# Nanobody recognition of a DPANN restriction endonuclease

The target was a restriction endonuclease from the DPANN group of archaea, or possibly a single domain of that enzyme.

Target sequence: MKKEPGVSQRYGLKRAILSLGPSGFPFESFFARVLEYYGFKTTTGNKIRGKRIIHEVDIVAIKDKKWMIECKYHNEAGTITKLHPAMYTYARFLDLGKHHFDSPWLVTNTRCSEDAIEYAKGVGLRVTAWKFPKDENLEKLIEEKKLYPITILKNLSERVLNEIYQLKIVVAKDLLDFSPSELAKKTSLNEKDAVKVLEEVKIISA

Starting nanobody (VHH): QVQLVESGGGLVQPGRSLRLSCAASGYDVGAFGMAWYRQAPGKQRELVASISYLGITKYADSVKGRFTISRDNGKNTVYLQMNSLKPEDTAVYYCNVVGFDYWGQGTQVTVSS

Backbone model:
């Protein structure tokens, strides 16, 4: 008899995402990397002039068009992204205009309110939220390609997490590009612990 | 104002091909999932093919391997390439945003000897 995924597994991913900010990993850096696995080219932390002000655009993503992405991150369980972030994202897109971006996109680690979703539908604002859309929400995008955030790994000290971030690694699967000795050389992990970390990554990424 | 205009239908012999187009205005075809549906006389409208906002495609079993949905964001248009057409593919074909209640006129496809 096949086991259903347990509540603890779902809380594991959701909790790992909630831990990104407190652990020093910007959510937009994580999501940009997820998009790269889906074929996008991305940049983060972009400052782009609108009509009269400079906007910070969390992610610029390019595949068959150029996307303006706003990331709305909450580090507290139970928070819902409401209407205002959707309206704000669309207003920023309008101020930047079509010569900078083809389309706007709101990404959040939480659920969205129905009003936020209905607004987005009305204006053509793409939304990726924890459980929306049904077939390609944040959880499903991560699970489908096993793109777990680095914060899902147990037993990593804050120092090691910071060292991994300095290596530009935000998705745990990317650690598999290193041998145990390479990882130990570039972090404060010894080789024995680096083996343990990489074995954990192999298990969750399988 | 969202407008979706289907075109490309016609009368064709079995085994031939048609390409349907869905041109959108007032709406970005890349913002949400898009789909092709069809409705034969006396039957319920059924999903034929969909393309997600990230480009993942899905097909009804009856059309797998014969039909291909695609999206051209530059032309703001969604296509349905229909190969190896069969009489049972005869229907009015509609495109729509997945989850929208808006329906256009559709385009008639008739497959007959």
């Amino acid at each position: 008899m096949k086991k259903e995924p347990g509540v603890s597994q779902r809380y594991g991913l959701k909790r790992a995402i909630l831990s990104l900010g407190p652990s020093g990993f910007p959510f937009e850096s994580f999501f940009a990397r997820v998009l790269e696995y889906y074929g996008f080219k991305t940049t983060t932390g972009n400052k782009i002039r609108g009509k009269r002000i400079i906007h910070e655009v969390d992610i610029v993503a390019i595949k068959d068009k150029k996307w303006m992405i706003e990331c709305k991150y909450h580090n507290e369980a139970g928070t819902i992204t409401k209407l205002h972030p959707a309206m704000y994202t669309y207003a920023r897109f309008l101020d930047l205009g079509k010569h900078h971006f083809d389309s706007p996109w709101l990404v959040t680690n939480t659920r969205c309110s129905e009003d936020a979703i209905e607004y987005a539908k009305g204006v053509g604002l793409r939304v990726t939220a924890w459980k929306f859309p049904k077939d390609e929400n944040l959880e499903k995008l991560i699970e489908e390609k096993k793109l777990y955030p680095i914060t899902i790994l147990k037993n990593l000290s804050e120092r090691v997490l910071n060292e991994i971030y300095q290596l530009k690694i935000v998705v745990a699967k990317d650690l598999l590009d290193f041998s145990p000795s390479e990882l130990a050389k570039k972090t404060s992990l010894n080789e024995k612990d680096a083996v343990k970390v990489l074995e954990e990554v192999k298990i969750i990424s399988a | 104002q969202v407008q979706l205009v289907e075109s490309g239908g016609g009368l064709v012999q079995p085994g031939r091909s048609l390409r349907l187009s869905c041109a959108a205005s007032g709406y970005d075809v890349g913002a949400f999932g898009m789909a092709w549906y069809r409705q034969a006389p006396g039957k319920q409208r059924e999903l034929v093919a969909s393309i997600s906002y990230l480009g993942i495609t899905k097909y009804a079993d009856s059309v797998k391997g014969r039909f291909t949905i695609s999206r051209d964001n530059g032309k703001n248009t969604v296509y349905l390439q229909m190969n190896s057409l069969k009489p049972e593919d005869t229907a009015v074909y509609y495109c729509n945003v997945v989850g929208f209640d808006y329906w256009g006129q559709g385009t008639q496809v008739t497959v007959s000897s």

The site on the target combined nonpolar residues (L35, Y38, F40, W67, W105, L141), a strand carrying R126 and V127, a helix bearing K121, and a loop running from F132 to E136. The 113-residue binder met it with all three complementarity-determining regions (CDRs). Numbering is sequential along each chain and follows no antibody scheme.

All structures and binding effects were computed, not measured. Each design was built from, and compared with, the current lead, initially the starting nanobody.

## Design 1: G30→L, A31→P, L54→N and F100→V

In CDR1, G30 made a backbone hydrogen bond to target R126, and A31 lay against target G124. L54 in CDR2 touched target F40, E136 and L141, while F100 in CDR3 rested on target K121. Replacing all four gave a predicted loss.

No reliable pose emerged, so contacts could not explain the result. A polar asparagine among nonpolar neighbours and a proline constraining CDR1 were both plausible causes.

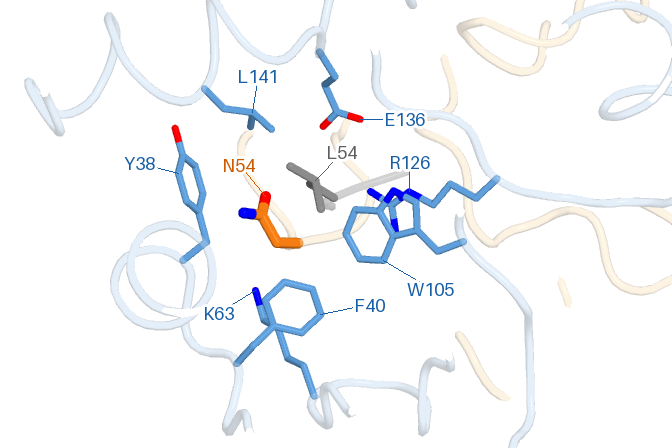
L54→N near target F40, E136 and L141, with the old side chain in gray, the new one in orange and target residues in blue. Dashes in these pictures mark polar contacts in a single prediction; the text follows the consensus of the predictions, so the two can differ.

## Design 2: Y53→F, L54→F, I56→S and V98→P

Y53 in CDR2 lay against target W105, R126, P133 and E136, with hydrogen bonds to R126, T128 and E136. Binder L54 touched target F40, E136 and L141. Binder I56 grazed target E136, and V98 in CDR3 had no consistent partner. Together the edits were predicted to be neutral and were not kept.

Binder F53, lacking the hydroxyl, lost the bond to target T128 but met F40 and W67. The larger F54 additionally reached target L35, Y38 and W105. Gains and losses may have cancelled.

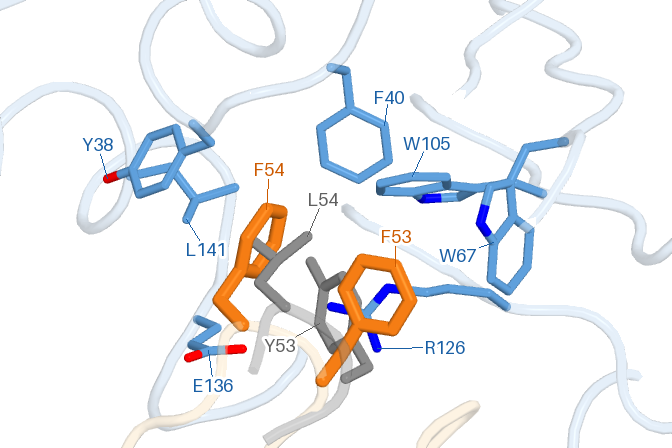
Y53→F and L54→F among target Y38, F40, W67 and W105.

## Design 3: A31→G and F32→D

In CDR1, A31 touched target G124, and the F32 ring sat against target A120, K121 and F132. With glycine and aspartate in their places, computed binding went down.

The complex could not be modelled with confidence. Exchanging a ring for a small charged group probably sacrificed nonpolar contact, and glycine may have loosened the loop.

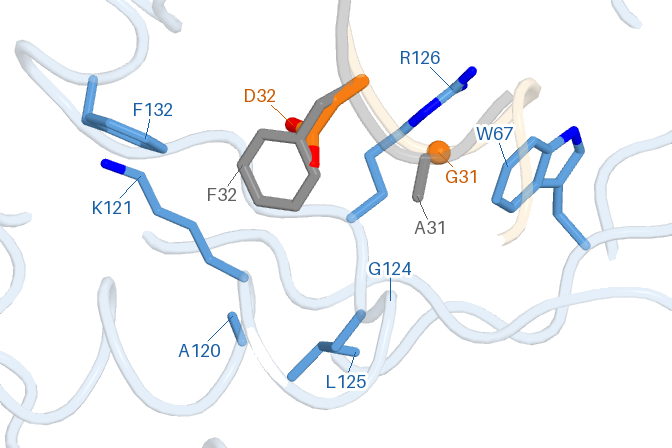
F32→D and A31→G laid onto the earlier design's pose, near target A120, K121, G124 and F132.

## Design 4: A31→L, F32→Y, Y53→F and L54→F

Binder A31 bordered target G124, and binder F32 touched target A120, K121 and F132. In CDR2, Y53 and L54 covered a target patch that included F40, W105 and E136. The four edits produced a large predicted gain, and this design became the current lead.

Binder L31 reached target W67 and R126, forming a backbone hydrogen bond to the latter. Binder Y32 lay against target R126, F132 and P133 and hydrogen-bonded to the V127 backbone. The two new phenylalanines packed as in design 2. Binder G30 lost its bond to target R126, and binder K58 its salt bridge to target D135.

Because design 2 had shared the phenylalanines without benefit, the CDR1 pair was the likelier source of the gain, although no edit was isolated.

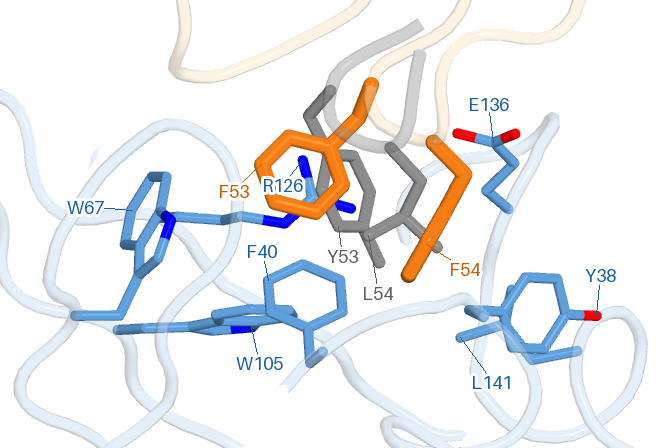
L54→F and Y53→F beside target F40, W67, W105 and L141.

## Design 5: F53→A

The ring of binder F53 was in contact with target F40, W67, W105 and R126, and its backbone bonded to E136. Trimming it to alanine was expected to enhance affinity, and A53 was carried forward.

The ring contacts vanished, but A53 made backbone hydrogen bonds to both target R126 and E136. Binder G30 regained its bond to target R126, and binder F54 gained one to target K63. The small side chain probably let the loops settle into better hydrogen-bonding geometry.

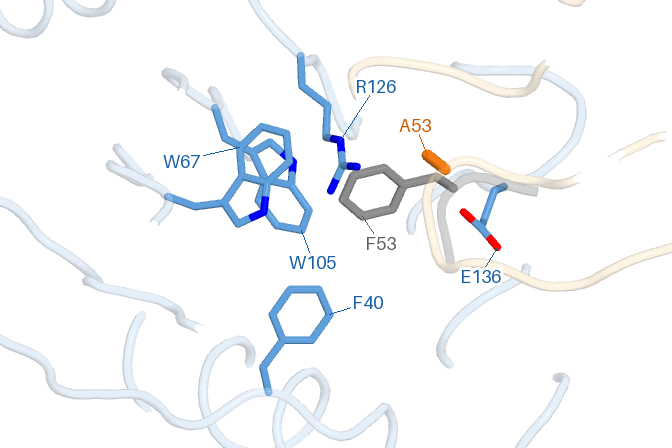
F53→A beside target F40, W67, W105, R126 and E136.

## Design 6: Y102→E

Y102 in CDR3 only brushed target K121. Glutamate there left computed binding about level, and the current lead stood.

Despite its complementary charge, E102 found no lasting partner. Small shifts elsewhere may have offset one another: binder G99 gained a backbone bond to target K121, while binder F54 lost its bond to target K63.

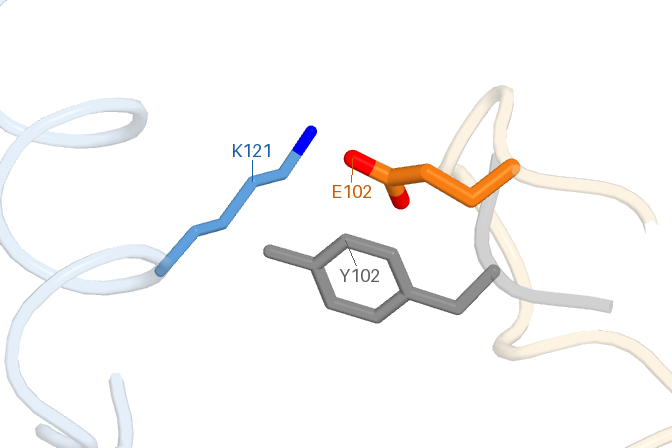
Y102→E near target K121.

## Design 7: G33→K and V98→N

G33 in CDR1 and V98 in CDR3 each made marginal contact with target D135. Changing both was predicted to be deleterious.

Binder K33 formed a salt bridge with that aspartate, whereas N98 only skimmed target P133 and D135. These contacts did not explain the loss, though the cost of desolvating the new polar groups may have outweighed the ion pair.

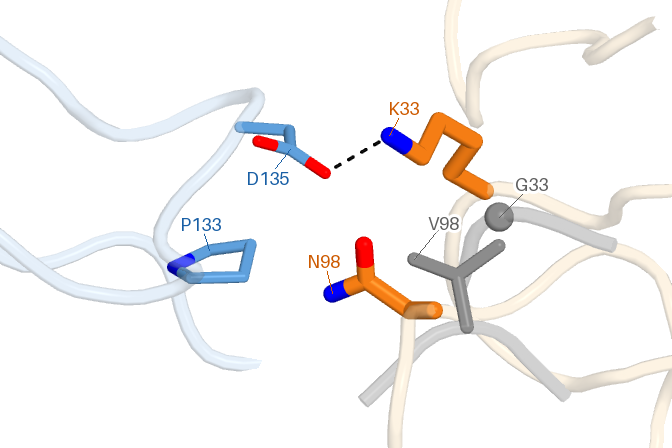
G33→K and V98→N near target P133 and D135.

## Design 8: S52→A and Y102→F

S52 in CDR2 hydrogen-bonded to target E136, while binder Y102 lay at the fringe of target K121. Removing both hydroxyls was expected to reduce affinity.

A52 lacked the serine's hydrogen bond, and neighbouring A53 lost its backbone bond to target R126. Binder F102 had no stable contact. The serine edit was the likelier cause, since position 102 had been little engaged and had tolerated glutamate.

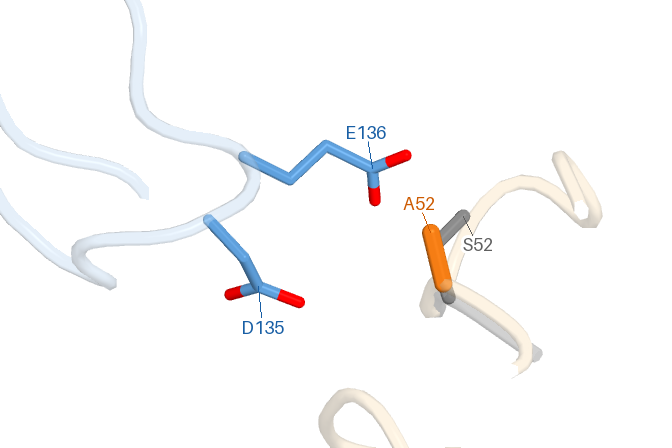
S52→A near target D135 and E136.

## Design 9: Y32→A

In the current lead, binder Y32 rested on target R126, F132 and P133 and hydrogen-bonded to the backbone of L125 and V127. Alanine brought a large predicted loss.

No dependable pose remained. This single edit removed both ring and hydroxyl, suggesting that the tyrosine anchored CDR1.

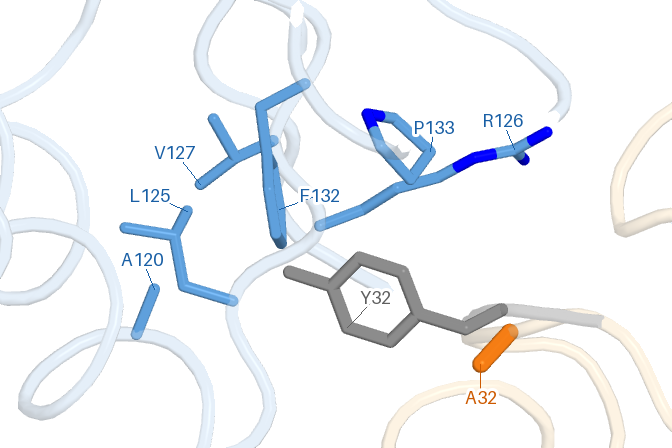
Y32→A among target L125, R126, V127, F132 and P133.

## Design 10: Y32→D

The same binder tyrosine, bridging the target's R126 strand and F132 loop, was next changed to aspartate. Computed binding went down sharply.

The binding mode was again uncertain. Polarity alone seemed insufficient: aspartate is shorter, has no ring and, when charged, cannot donate a side-chain hydrogen bond to a backbone carbonyl.

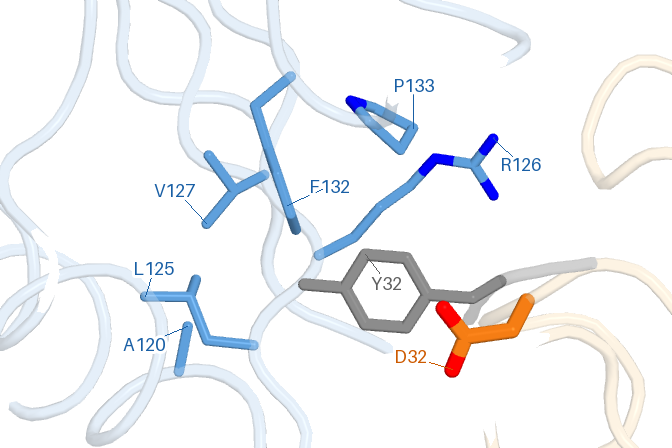
Y32→D among target L125, R126, V127, F132 and P133.

## Design 11: Y32→F and F54→L

Binder Y32 bonded to the target backbone at L125 and V127, and binder F54 nestled among target L35, Y38, F40, W105, E136 and L141. Restoring both starting residues was predicted to be strongly deleterious.

F32 still touched target F132 and P133 but lost the hydrogen bonds and the R126 contact. L54 kept most of its neighbours, losing target L35 and the backbone bond to K63. The missing hydroxyl was a plausible main cause, but the two edits were not separated.

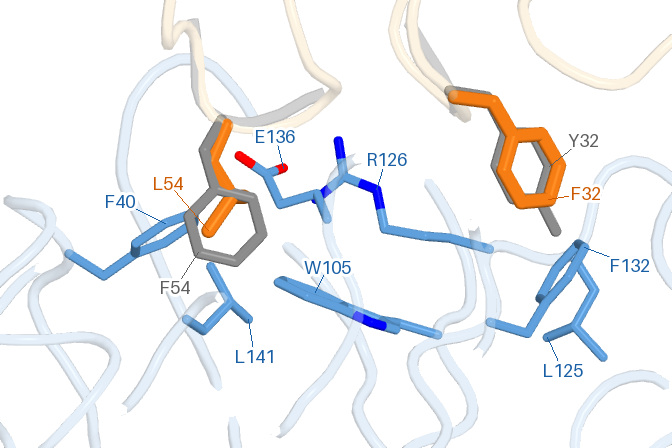
F54→L and Y32→F with target F40, W105, L125, R126 and F132.

## Design 12: G30→Y and Y32→V

Binder G30 held a backbone bond to target R126, close to where binder Y32 met target V127, F132 and P133. The paired edits were expected to reduce affinity greatly.

Y30 kept the backbone bond and added contacts with target D64, K65 and W67. V32, however, had no steady partner, and binder L31 lost its contact with target W67 and its bond to R126. A ring elsewhere in CDR1 apparently could not replace the one at position 32.

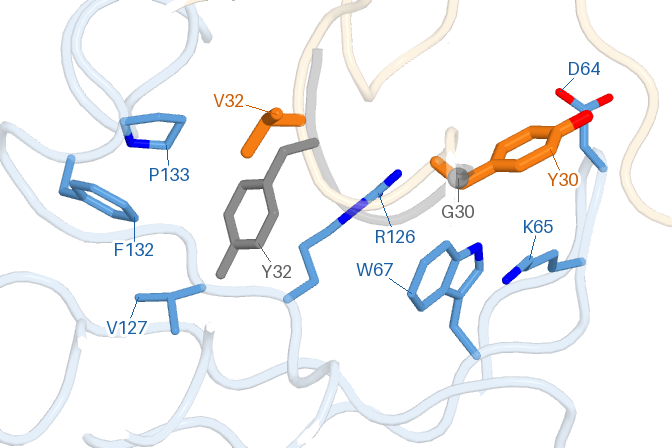
G30→Y and Y32→V with target D64, K65, W67, R126 and F132.

## Design 13: G99→A and Y102→E

G99 and Y102, both in CDR3, made only glancing contact with target K121. Editing them together gave a predicted gain, and the design became the current lead.

Binder A99 settled against target F132, binder E102 formed a salt bridge with target K121, and binder V98 reached target K134. Since glutamate alone had been neutral in design 6, alanine appeared to make the difference. Its methyl group may have both added contact and steadied the loop for the ion pair.

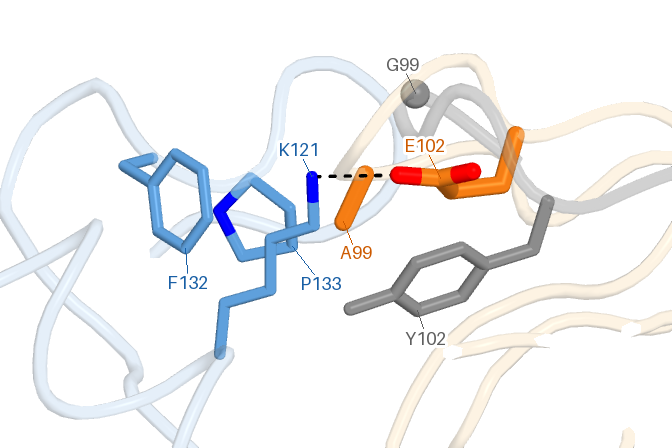
Y102→E and G99→A near target K121, F132 and P133.

## Design 14: F54→M

Binder F54 occupied the patch formed by target L35, Y38, F40, W105, E136 and L141. Methionine was predicted to be neutral, so phenylalanine stayed.

M54 touched the same residues, although binder G30 and A53 lost their backbone bonds to target R126. The patch seemed to need nonpolar bulk and reach more than aromaticity.

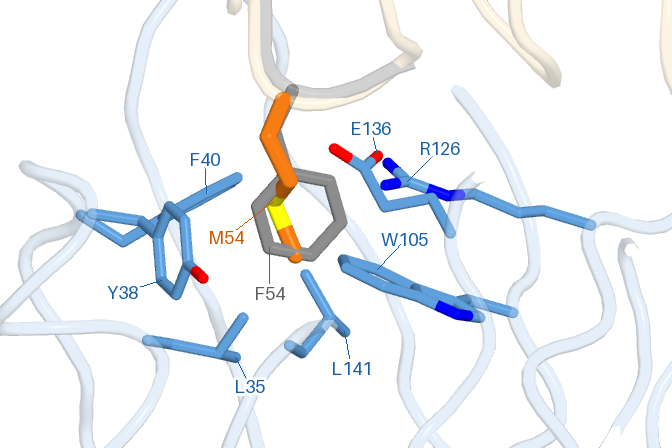
F54→M among target L35, Y38, F40, W105 and L141.

## Design 15: G30→S, L31→A, A99→G and F100→L

Binder G30 and L31 both made backbone bonds to target R126, and the leucine also touched target W67 and G124. In CDR3, A99 and F100 lay on target F132, the latter also on target K121. The predicted loss from these edits was large.

S30 bonded to target K65 instead, and A31 retained only packing against target R126. G99 and L100 engaged target K121 but left F132. Contacts also fell away in CDR2, so the smaller side chains may have loosened the whole interface, though no single edit could be blamed.

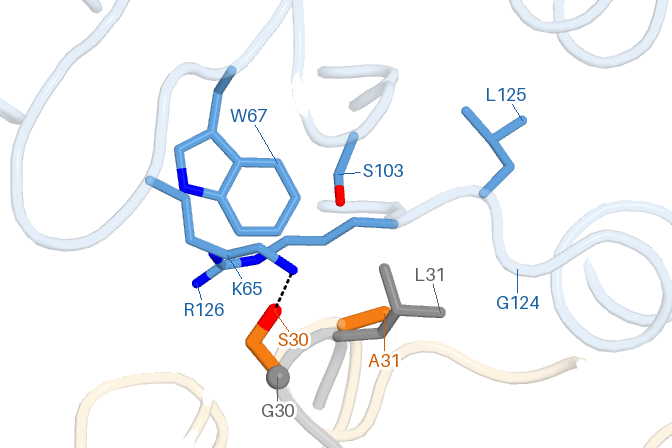
L31→A and G30→S near target K65, W67, G124 and R126.

## The final design: A31→L, F32→Y, Y53→A, L54→F, G99→A and Y102→E

Design 13 was the best overall, with a confidently modelled interface and a large predicted gain over the starting nanobody.

Final sequence: QVQLVESGGGLVQPGRSLRLSCAASGYDVGLYGMAWYRQAPGKQRELVASISAFGITKYADSVKGRFTISRDNGKNTVYLQMNSLKPEDTAVYYCNVVAFDEWGQGTQVTVSS

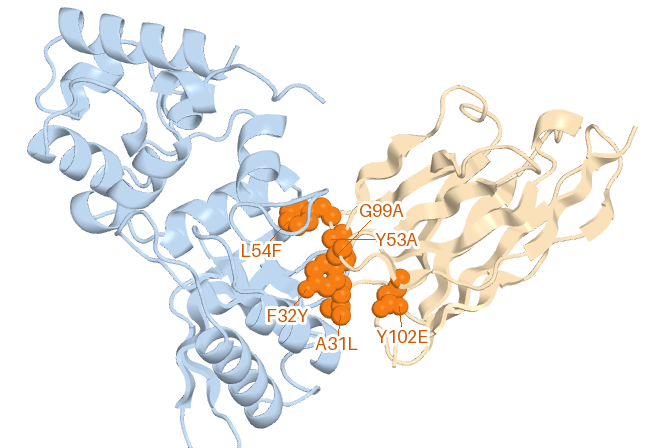
The final complex, with the target in pale blue, the binder in pale orange and side chains that differ from the start as orange spheres.

## What the target wanted from a binder

The predictions most clearly favoured tyrosine at binder position 32, with its ring on target R126, F132 and P133 and its hydroxyl bonded to the target backbone. They also favoured a large nonpolar residue, phenylalanine or methionine, at binder position 54, beside a small alanine at 53.

Combined edits supported binder L31 against target W67, binder S52 bonded to target E136, and binder A99 and F100 against target F132. Glutamate at binder position 102 paired with target K121 only alongside A99.

The changes to avoid, by these predictions, were any tested replacement of Y32 and a return from alanine to phenylalanine at 53. Replacing binder G30, or placing lysine at 33 or asparagine at 54, was suspect on weaker evidence, since each came with other edits.